The target is a metalloregulator ArsR/SmtB family transcription factor.

Target sequence: MAAKQKSFNMERFFQALGDNTRLRLLNLMGDQELCVCYFVEILGQSQPKISRHLAYLRNAGIVTARRDGKWMHYRIVMPPNEGAAQVLQQMLQWFKEEKTMQADRAKLTKACCMPEKFGTLQGVPLPTPVNSFPILASR

Starting nanobody, numbered sequentially along the chain: EVQLVESGGGQVETGGSLRLSCQASGSVSSIKAIAWFRQRPGKEREFVATIPFDDDSLTYGSSVKGRFTISRDNAKSTVYLQMNSLKPEDTAVYYCYAGTAFSLSWGQGTQVTVSS

Predicted complex (target, then binder):
């Protein structure tokens, strides 16, 4: 077991959060694992641009990727640093008050619950819950 | 947080009918839609039907259209899936799925088996 929980890179963490597209990606993930296809559909940005932002978040230790055949899935990973984890949790709570974040989540809900209206998402795996990531479990 | 419990699964012969129930609890007032999905043996989960809570644009998967009907009883916080003219290819675990503004929740699933 590699112990490299070396010193947490606080600067990289906050730099990764300092971008509107990356905040919207985190908002869409929330407590779910999502295929990259949803990000492309909802944000209306190209897949290479979305993937670059996701790589930035992954390199900062904030998200992780899973390959499932031709699909790439992403989910938020709570950093082992308690302060950073609390920041992420409070940030996700804050997003619930923001109109842009609400609109993005509304599109995700429609895409997942009414997939016939989103032909570009036909056959795409549905989001799955991340049980080890309790957002606002005690509000 | 929303919890979903499916019931009504079982074994039925080809051509038969079953009615599945999805009972919601918890923050039920936050639900925007409930959908049914199914997972056939060896396959990915696929869309079956959805009922939005704030409009009446019901939708059905092409393989079940005309045979299945989704409906809702608000007093019981329950969504139903009436499945008629069942075929062996309808054999699957059926899941209900709820969307709120910031959460997506799955039920535990109920098995439906259609014998030849």
């Amino acid at each position: 077991m590699a112990a490299k929980q070396k010193s947490f890179n606080m600067e990289r963490f906050f730099q990764a959060l300092g971008d509107n597209t990356r905040l919207r990606l985190l908002n869409l993930m929330g407590d779910q694992e999502l295929c990259v296809c949803y990000f492309v559909e909802i944000l209306g940005q190209s897949q290479p641009k979305i993937s670059r932002h996701l790589a930035y978040l992954r390199n900062a230790g904030i998200v992780t990727a899973r390959r499932d055949g031709k699909w790439m899935h992403y989910r938020i990973v709570m950093p082992p640093n308690e302060g950073a984890a609390q920041v992420l949790q409070q940030m996700l709570q804050w997003f619930k008050e923001e109109k842009t974040m609400q609109a993005d989540r509304a599109k995700l809900t429609k895409a997942c619950c009414m997939p016939e209206k989103f032909g570009t998402l036909q056959g795409v795996p549905l989001p799955t819950p991340v049980n080890s990531f309790p957002i606002l479990a005690s509000r | 947080e929303v919890q979903l419990v499916e019931s009504g699964g079982g074994q039925v012969e080809t051509g038969g009918s079953l009615r599945l129930s999805c009972q919601a609890s918890g923050s039920v007032s936050s639900i925007k839609a409930i959908a049914w999905f199914r997972q056939r043996p060896g396959k990915e989960r696929e869309f079956v039907a959805t009922i939005p809570f704030d409009d009446d644009s019901l939708t059905y998967g092409s393989s079940v259209k005309g045979r299945f009907t989704i409906s809702r009883d608000n007093a019981k916080s329950t969504v139903y899936l009436q499945m008629n003219s069942l075929k062996p290819e309808d054999t699957a675990v059926y899941y209900c799925y709820a969307g709120t503004a910031f959460s997506l929740s799955w039920g535990q699933g109920t098995q439906v088996t259609v014998s030849s």

Every structure and every effect on binding described here is computed rather than measured.

## Mutant 1: A33I, P52A

In the binder, A33 of CDR1 rests against target C113, and P52 of CDR2 against target M114. How would binding shift if the binder took on A33I and P52A?

Result: It would likely weaken, so the starting design remains the incumbent, our best so far. No reliable bound arrangement emerges. Branched isoleucine may fit poorly beside target C113, but we cannot separate the two edits.

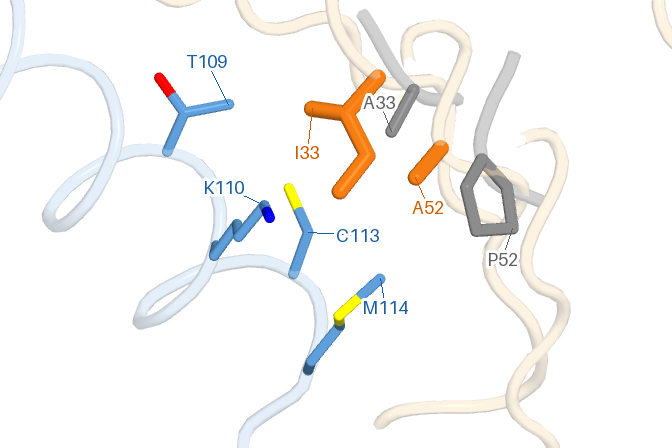
A33I and P52A near target C113 and M114, with old side chains gray, new ones orange and target residues blue. Each close-up shows one of several predicted models, with close polar atoms joined by dashes; the text counts only contacts that most of the models share.

## Mutant 2: A33F

Now A33F alone puts an aromatic ring where alanine touches target C113. Is this a gain or a loss for binding, in your view?

Result: A large predicted loss, and the incumbent stays. The binder cannot be placed with confidence, perhaps because a broad, rigid ring cannot adapt to the space beside target C113.

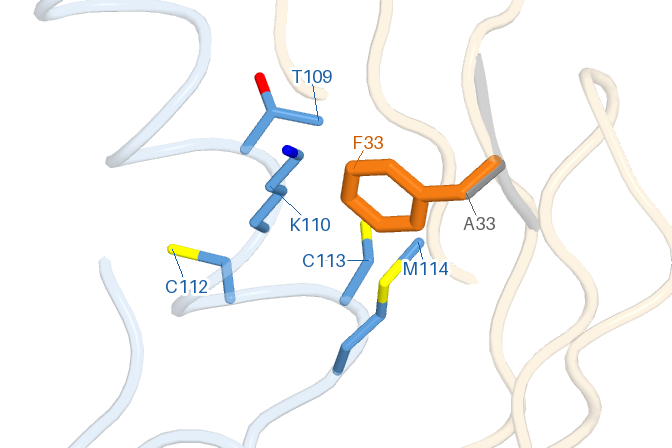
A33F laid onto the incumbent's pose, near target T109, C112 and C113.

## Mutant 3: A35P, P52A

The binder's A35, in CDR1, also touches target C113, while its P52 meets target M114. Is binding preserved, improved or reduced following A35P and P52A?

Result: Roughly preserved, by prediction, and neither edit is kept. Both new residues retain the old partners, though in CDR3, F102 and L104 lose backbone hydrogen bonds and L104 leaves target L108. Since P52A seems tolerable here, A33I becomes the likelier cause of the setback in mutant 1.

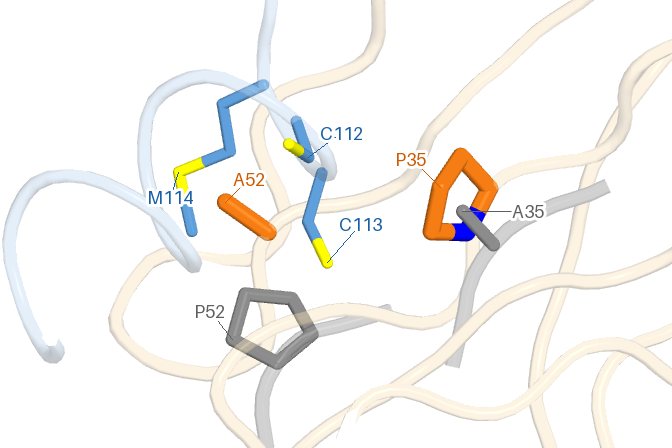
A35P and P52A beside target C112, C113 and M114.

## Mutant 4: A35R, S103L

A35R replaces an alanine lying against target C113, and S103L replaces a CDR3 serine that only grazes target R105. Does this mutant still hold onto the target as well as before?

Result: No, it is predicted to hold on far less well, and the incumbent stays. There is no dependable pose to inspect. Burying a long, charged arginine in an alanine's space is a plausible cost, although S103L may contribute.

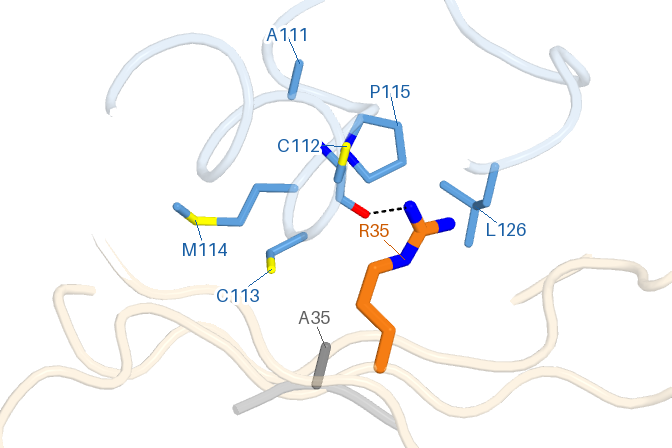
A35R among target C112, C113, P115 and L126.

## Mutant 5: P52F, T59H, A101L

In CDR2, P52 touches target M114 and T59 has no lasting partner. In CDR3, the backbone of A101 hydrogen-bonds to target R105. Could you say whether P52F, T59H and A101L together favour binding?

Result: Yes, the prediction is favourable, and this mutant becomes the incumbent. F52 spreads over target K110, C113 and M114. H59 meets target M114 and E116, hydrogen-bonding to the latter. L101 keeps the backbone bond and adds packing against target Q102, R105 and A106.

The binder also shifts: its S103 gains a hydrogen bond to target D31, while its S57 loses one to target K117. Fuller coverage of the target's helical surface probably helps, but no single edit can take the credit.

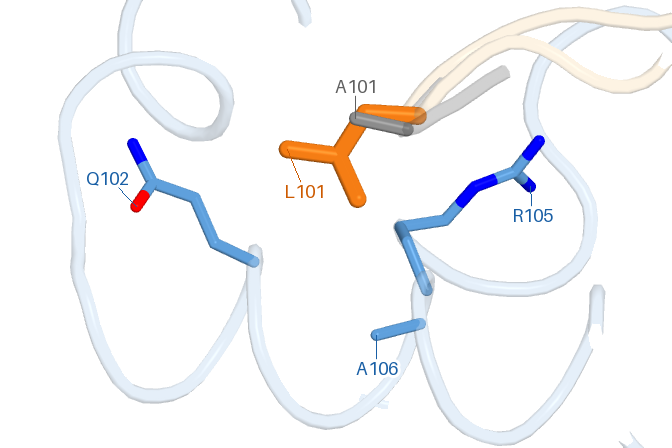
A101L beside target Q102, R105 and A106.

## Mutant 6: L101W, F102V, S103P

The binder's L101 lies against target Q102, R105 and A106, and its F102 against target F95, K96, Q102 and R105. Its S103 bonds to target D31. Do L101W, F102V and S103P make a better or a worse binder?

Result: A far worse binder, as modelled, so the incumbent stands. In a shifted pose, W101 reaches target K96 and M101, but V102 merely brushes the surface and loses the backbone bond to target R105. P103 touches target Q32 and gives up the bond to D31. Valine may be too small to replace the ring, though all three edits could matter.

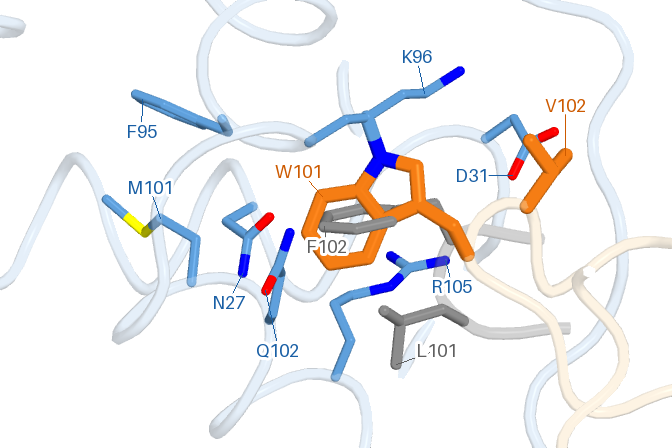
L101W and F102V near target F95, K96, M101, Q102 and R105.

## Mutant 7: H59L, L101W

The binder's H59 touches target M114 and bonds to E116, while its L101 covers target Q102, R105 and A106. How would binding shift with H59L and L101W?

Result: It would likely weaken greatly, and both edits are dropped. No trustworthy pose emerges. Leucine cannot supply histidine's side-chain hydrogen bond, and a second setback involving L101W suggests, without proving, that tryptophan suits this position poorly.

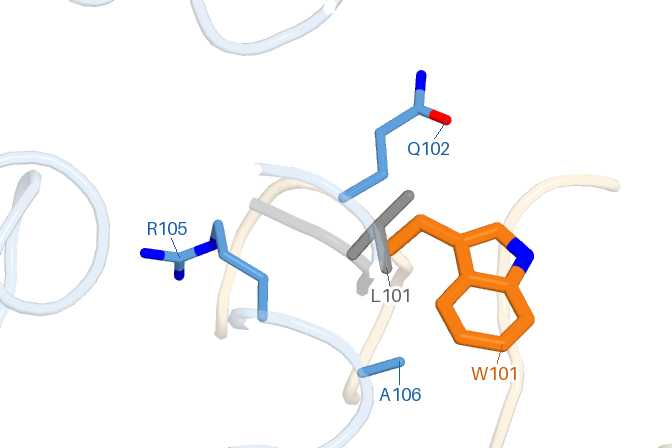
L101W beside target Q102, R105 and A106.

## Mutant 8: F52I, L101D

F52I removes the ring that spans target K110, C113 and M114. L101D puts a charge where leucine meets target Q102, R105 and A106. Would you call this a gain or a loss?

Result: A large loss in predicted binding, leaving the incumbent in place. I52 reaches only target M114, and D101 keeps just the backbone bond to target R105. An acid near arginine may look attractive, but it apparently cannot make up for the packing lost at both positions.

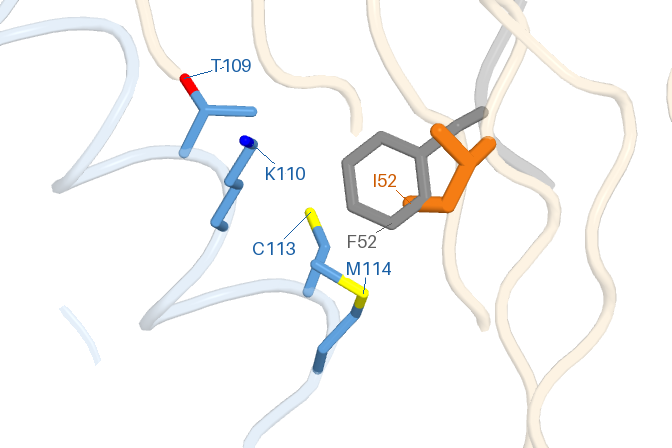
F52I near target K110, C113 and M114.

## Mutant 9: F102W, L104F

In CDR3, F102 sits against target F95, K96, Q102 and R105, and L104 against target Q32, P127 and P129. Is binding preserved, improved or reduced following F102W and L104F?

Result: Improved, by prediction, and both edits enter the incumbent. W102 loses target F95 but keeps the other partners and the backbone bond to R105. F104 retains target Q32 and P127, leaves P129, and adds L108, T109 and C112. Its broader reach along the helix may explain the gain, even as binder H59 and S103 lose their hydrogen bonds, but neither edit is tested alone.

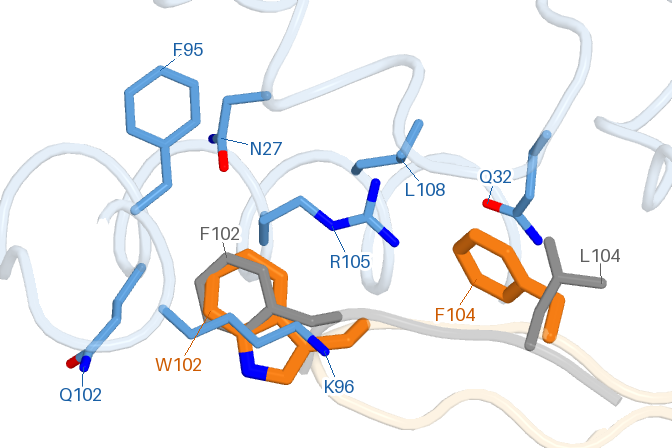
F102W and L104F among target Q32, K96, Q102, R105 and L108.

## Mutant 10: Y97Q, G99P

Also in CDR3, Y97 leans on target C112 and C113, while G99 scarcely reaches target T109. With Y97Q and G99P, does the binder hold on as well as before?

Result: No, its expected hold is much weaker, and the incumbent stays. P99 gains contact with target T109 and C113, but Q97 only skims C113, and binder A33 loses touch with that cysteine. Losing the aromatic ring, stiffening the loop with proline, or both could be responsible.

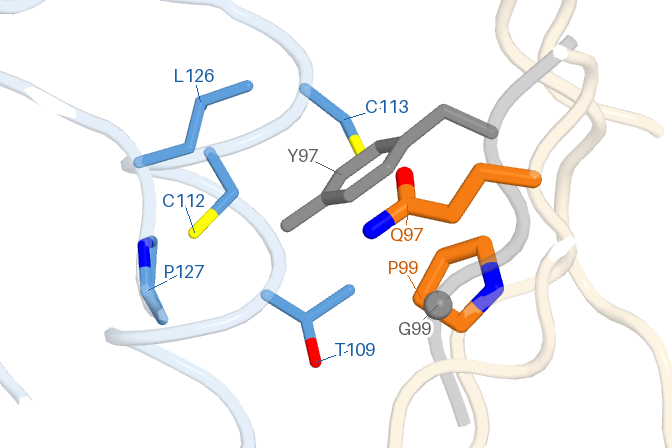
Y97Q and G99P near target T109, C112 and C113.

## Mutant 11: F52I, T100P

The binder's F52 covers target K110, C113 and M114, and its T100, in CDR3, makes a backbone hydrogen bond to target T109. Are F52I and T100P favourable for binding?

Result: No, they are predicted to be strongly unfavourable, and neither is kept. I52 again touches only target M114, and P100 loses the bond to target T109. Both mutants carrying F52I shed the same contacts, which suggests that the ring matters, although each has a second edit.

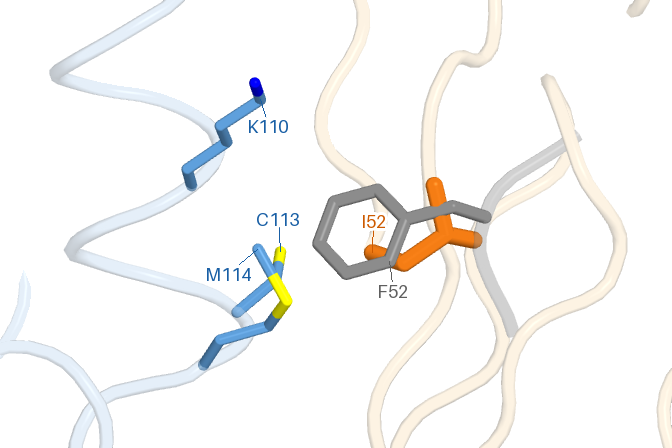
F52I beside target K110, C113 and M114.

## Mutant 12: A33M

We return to the CDR1 alanine that touches target C113. Could you assess whether A33M makes a better or a worse binder?

Result: A better binder, as computed, and the new incumbent. M33 still touches target C113. Elsewhere, binder Y97 gains a hydrogen bond to the backbone of target P127, while binder F47 and T100 lose contacts, so the contacts alone do not explain the gain. Flexible, unbranched methionine may fit where isoleucine and phenylalanine do not, though those were tried in the starting design.

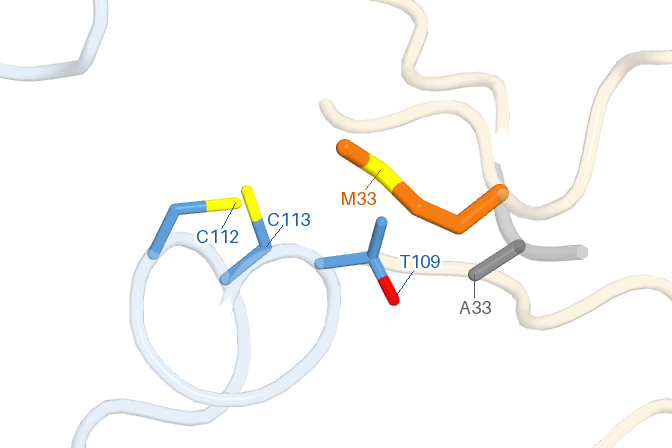
A33M beside target T109, C112 and C113.

## Mutant 13: M33A, L101P

M33A restores alanine beside target C113, and L101P replaces the leucine lying on target Q102, R105 and A106. How would binding shift?

Result: It would likely weaken sharply, so the incumbent stands. A33 still meets target C113, but P101 keeps only the backbone bond to target R105, and binder Y97 loses target L126 and P127. Undoing the methionine's benefit and stripping away the leucine's packing probably both contribute.

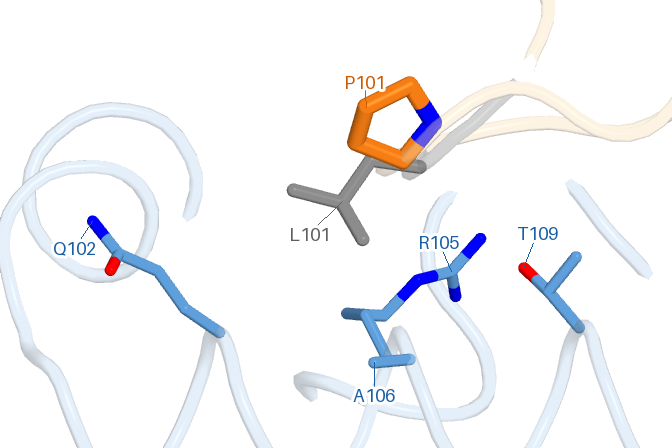
L101P near target Q102, R105, A106 and T109.

## Mutant 14: F52R, L101R, W102F

The binder's F52 contacts target K110, C113 and M114, while its L101 and W102 together cover target K96, Q102, R105 and A106. Are F52R, L101R and W102F a gain or a loss, in your view?

Result: A large predicted loss, and none is carried forward. The complex has no convincing pose. Since earlier incumbents accommodate F102, suspicion falls on the arginines, which may be repelled by target K110 and R105.

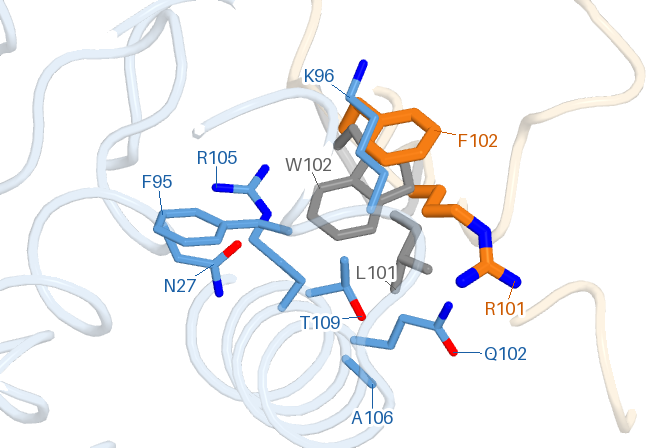
W102F and L101R laid onto the incumbent's pose, near target K96, Q102, R105 and A106.

## Mutant 15: T50D

In CDR2, T50 nestles against target C113 and hydrogen-bonds to its backbone. Is binding preserved, improved or reduced following T50D?

Result: Greatly reduced, by prediction, and the incumbent stays. D50 loses the bond and hardly reaches target C113. Threonine offers both a hydroxyl donor and a methyl group, whereas charged aspartate has neither and is probably costly to bury here.

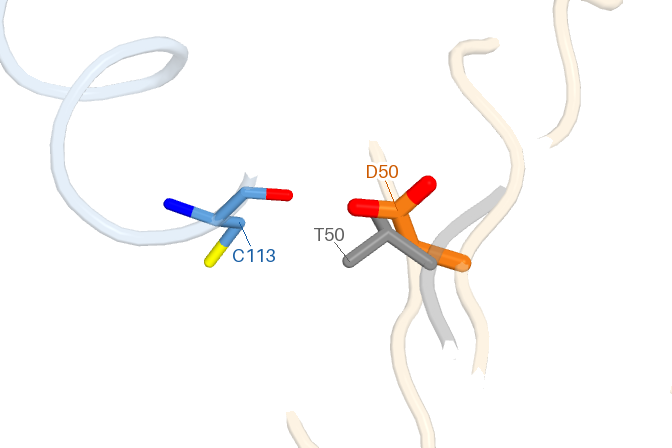
T50D beside target C113.

## Mutant 16: S105E

The binder's S105, in CDR3, has no consistent contact with the target. Does the S105E mutant still hold on as well as before?

Result: Yes, about as well in the prediction, and the incumbent is retained. E105 finds no steady partner either, so its charge presumably stays in solvent.

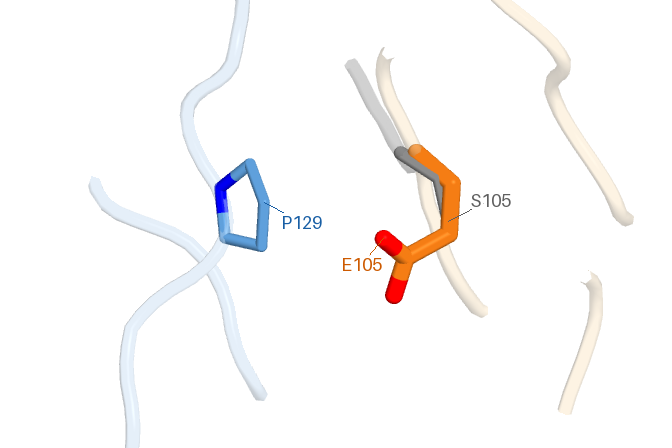
S105E with target P129.

## What the target asks of a binder

The best design overall is mutant 12, predicted to bind far better than the start. It carries A33M, P52F, T59H, A101L, F102W and L104F.

Final sequence: EVQLVESGGGQVETGGSLRLSCQASGSVSSIKMIAWFRQRPGKEREFVATIFFDDDSLHYGSSVKGRFTISRDNAKSTVYLQMNSLKPEDTAVYYCYAGTLWSFSWGQGTQVTVSS

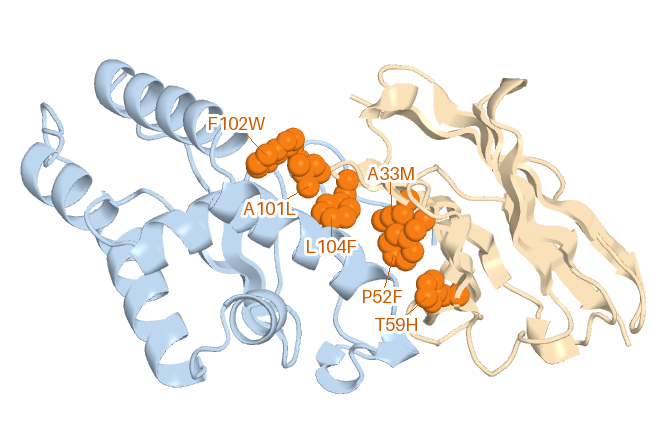
The final complex, with the target pale blue, the binder pale orange and side chains that differ from the start as orange spheres.

The predictions favour a close, largely nonpolar enclosure of target C113. The binder builds it from flexible methionine at 33, a small residue at 35, hydrogen-bonding threonine at 50, and aromatic rings at 37, 52 and 97. Nearby, binder H59 touches target M114, and framework F47 and W106 meet target P115 and L126, respectively.

Along the target's helical surface, they favour leucine at binder position 101 and an aromatic residue at 102, both with backbone bonds to target R105. Phenylalanine at 104 bridges that surface and the target's loop residues Q32 and P127.

They disfavour a rigid ring at binder position 33 and aspartate at 50. With less certainty, because the edits come in combination, they also argue against charges at 35, 52 and 101, tryptophan or proline at 101, prolines elsewhere in CDR3, and removing the rings at 52, 97 and 102.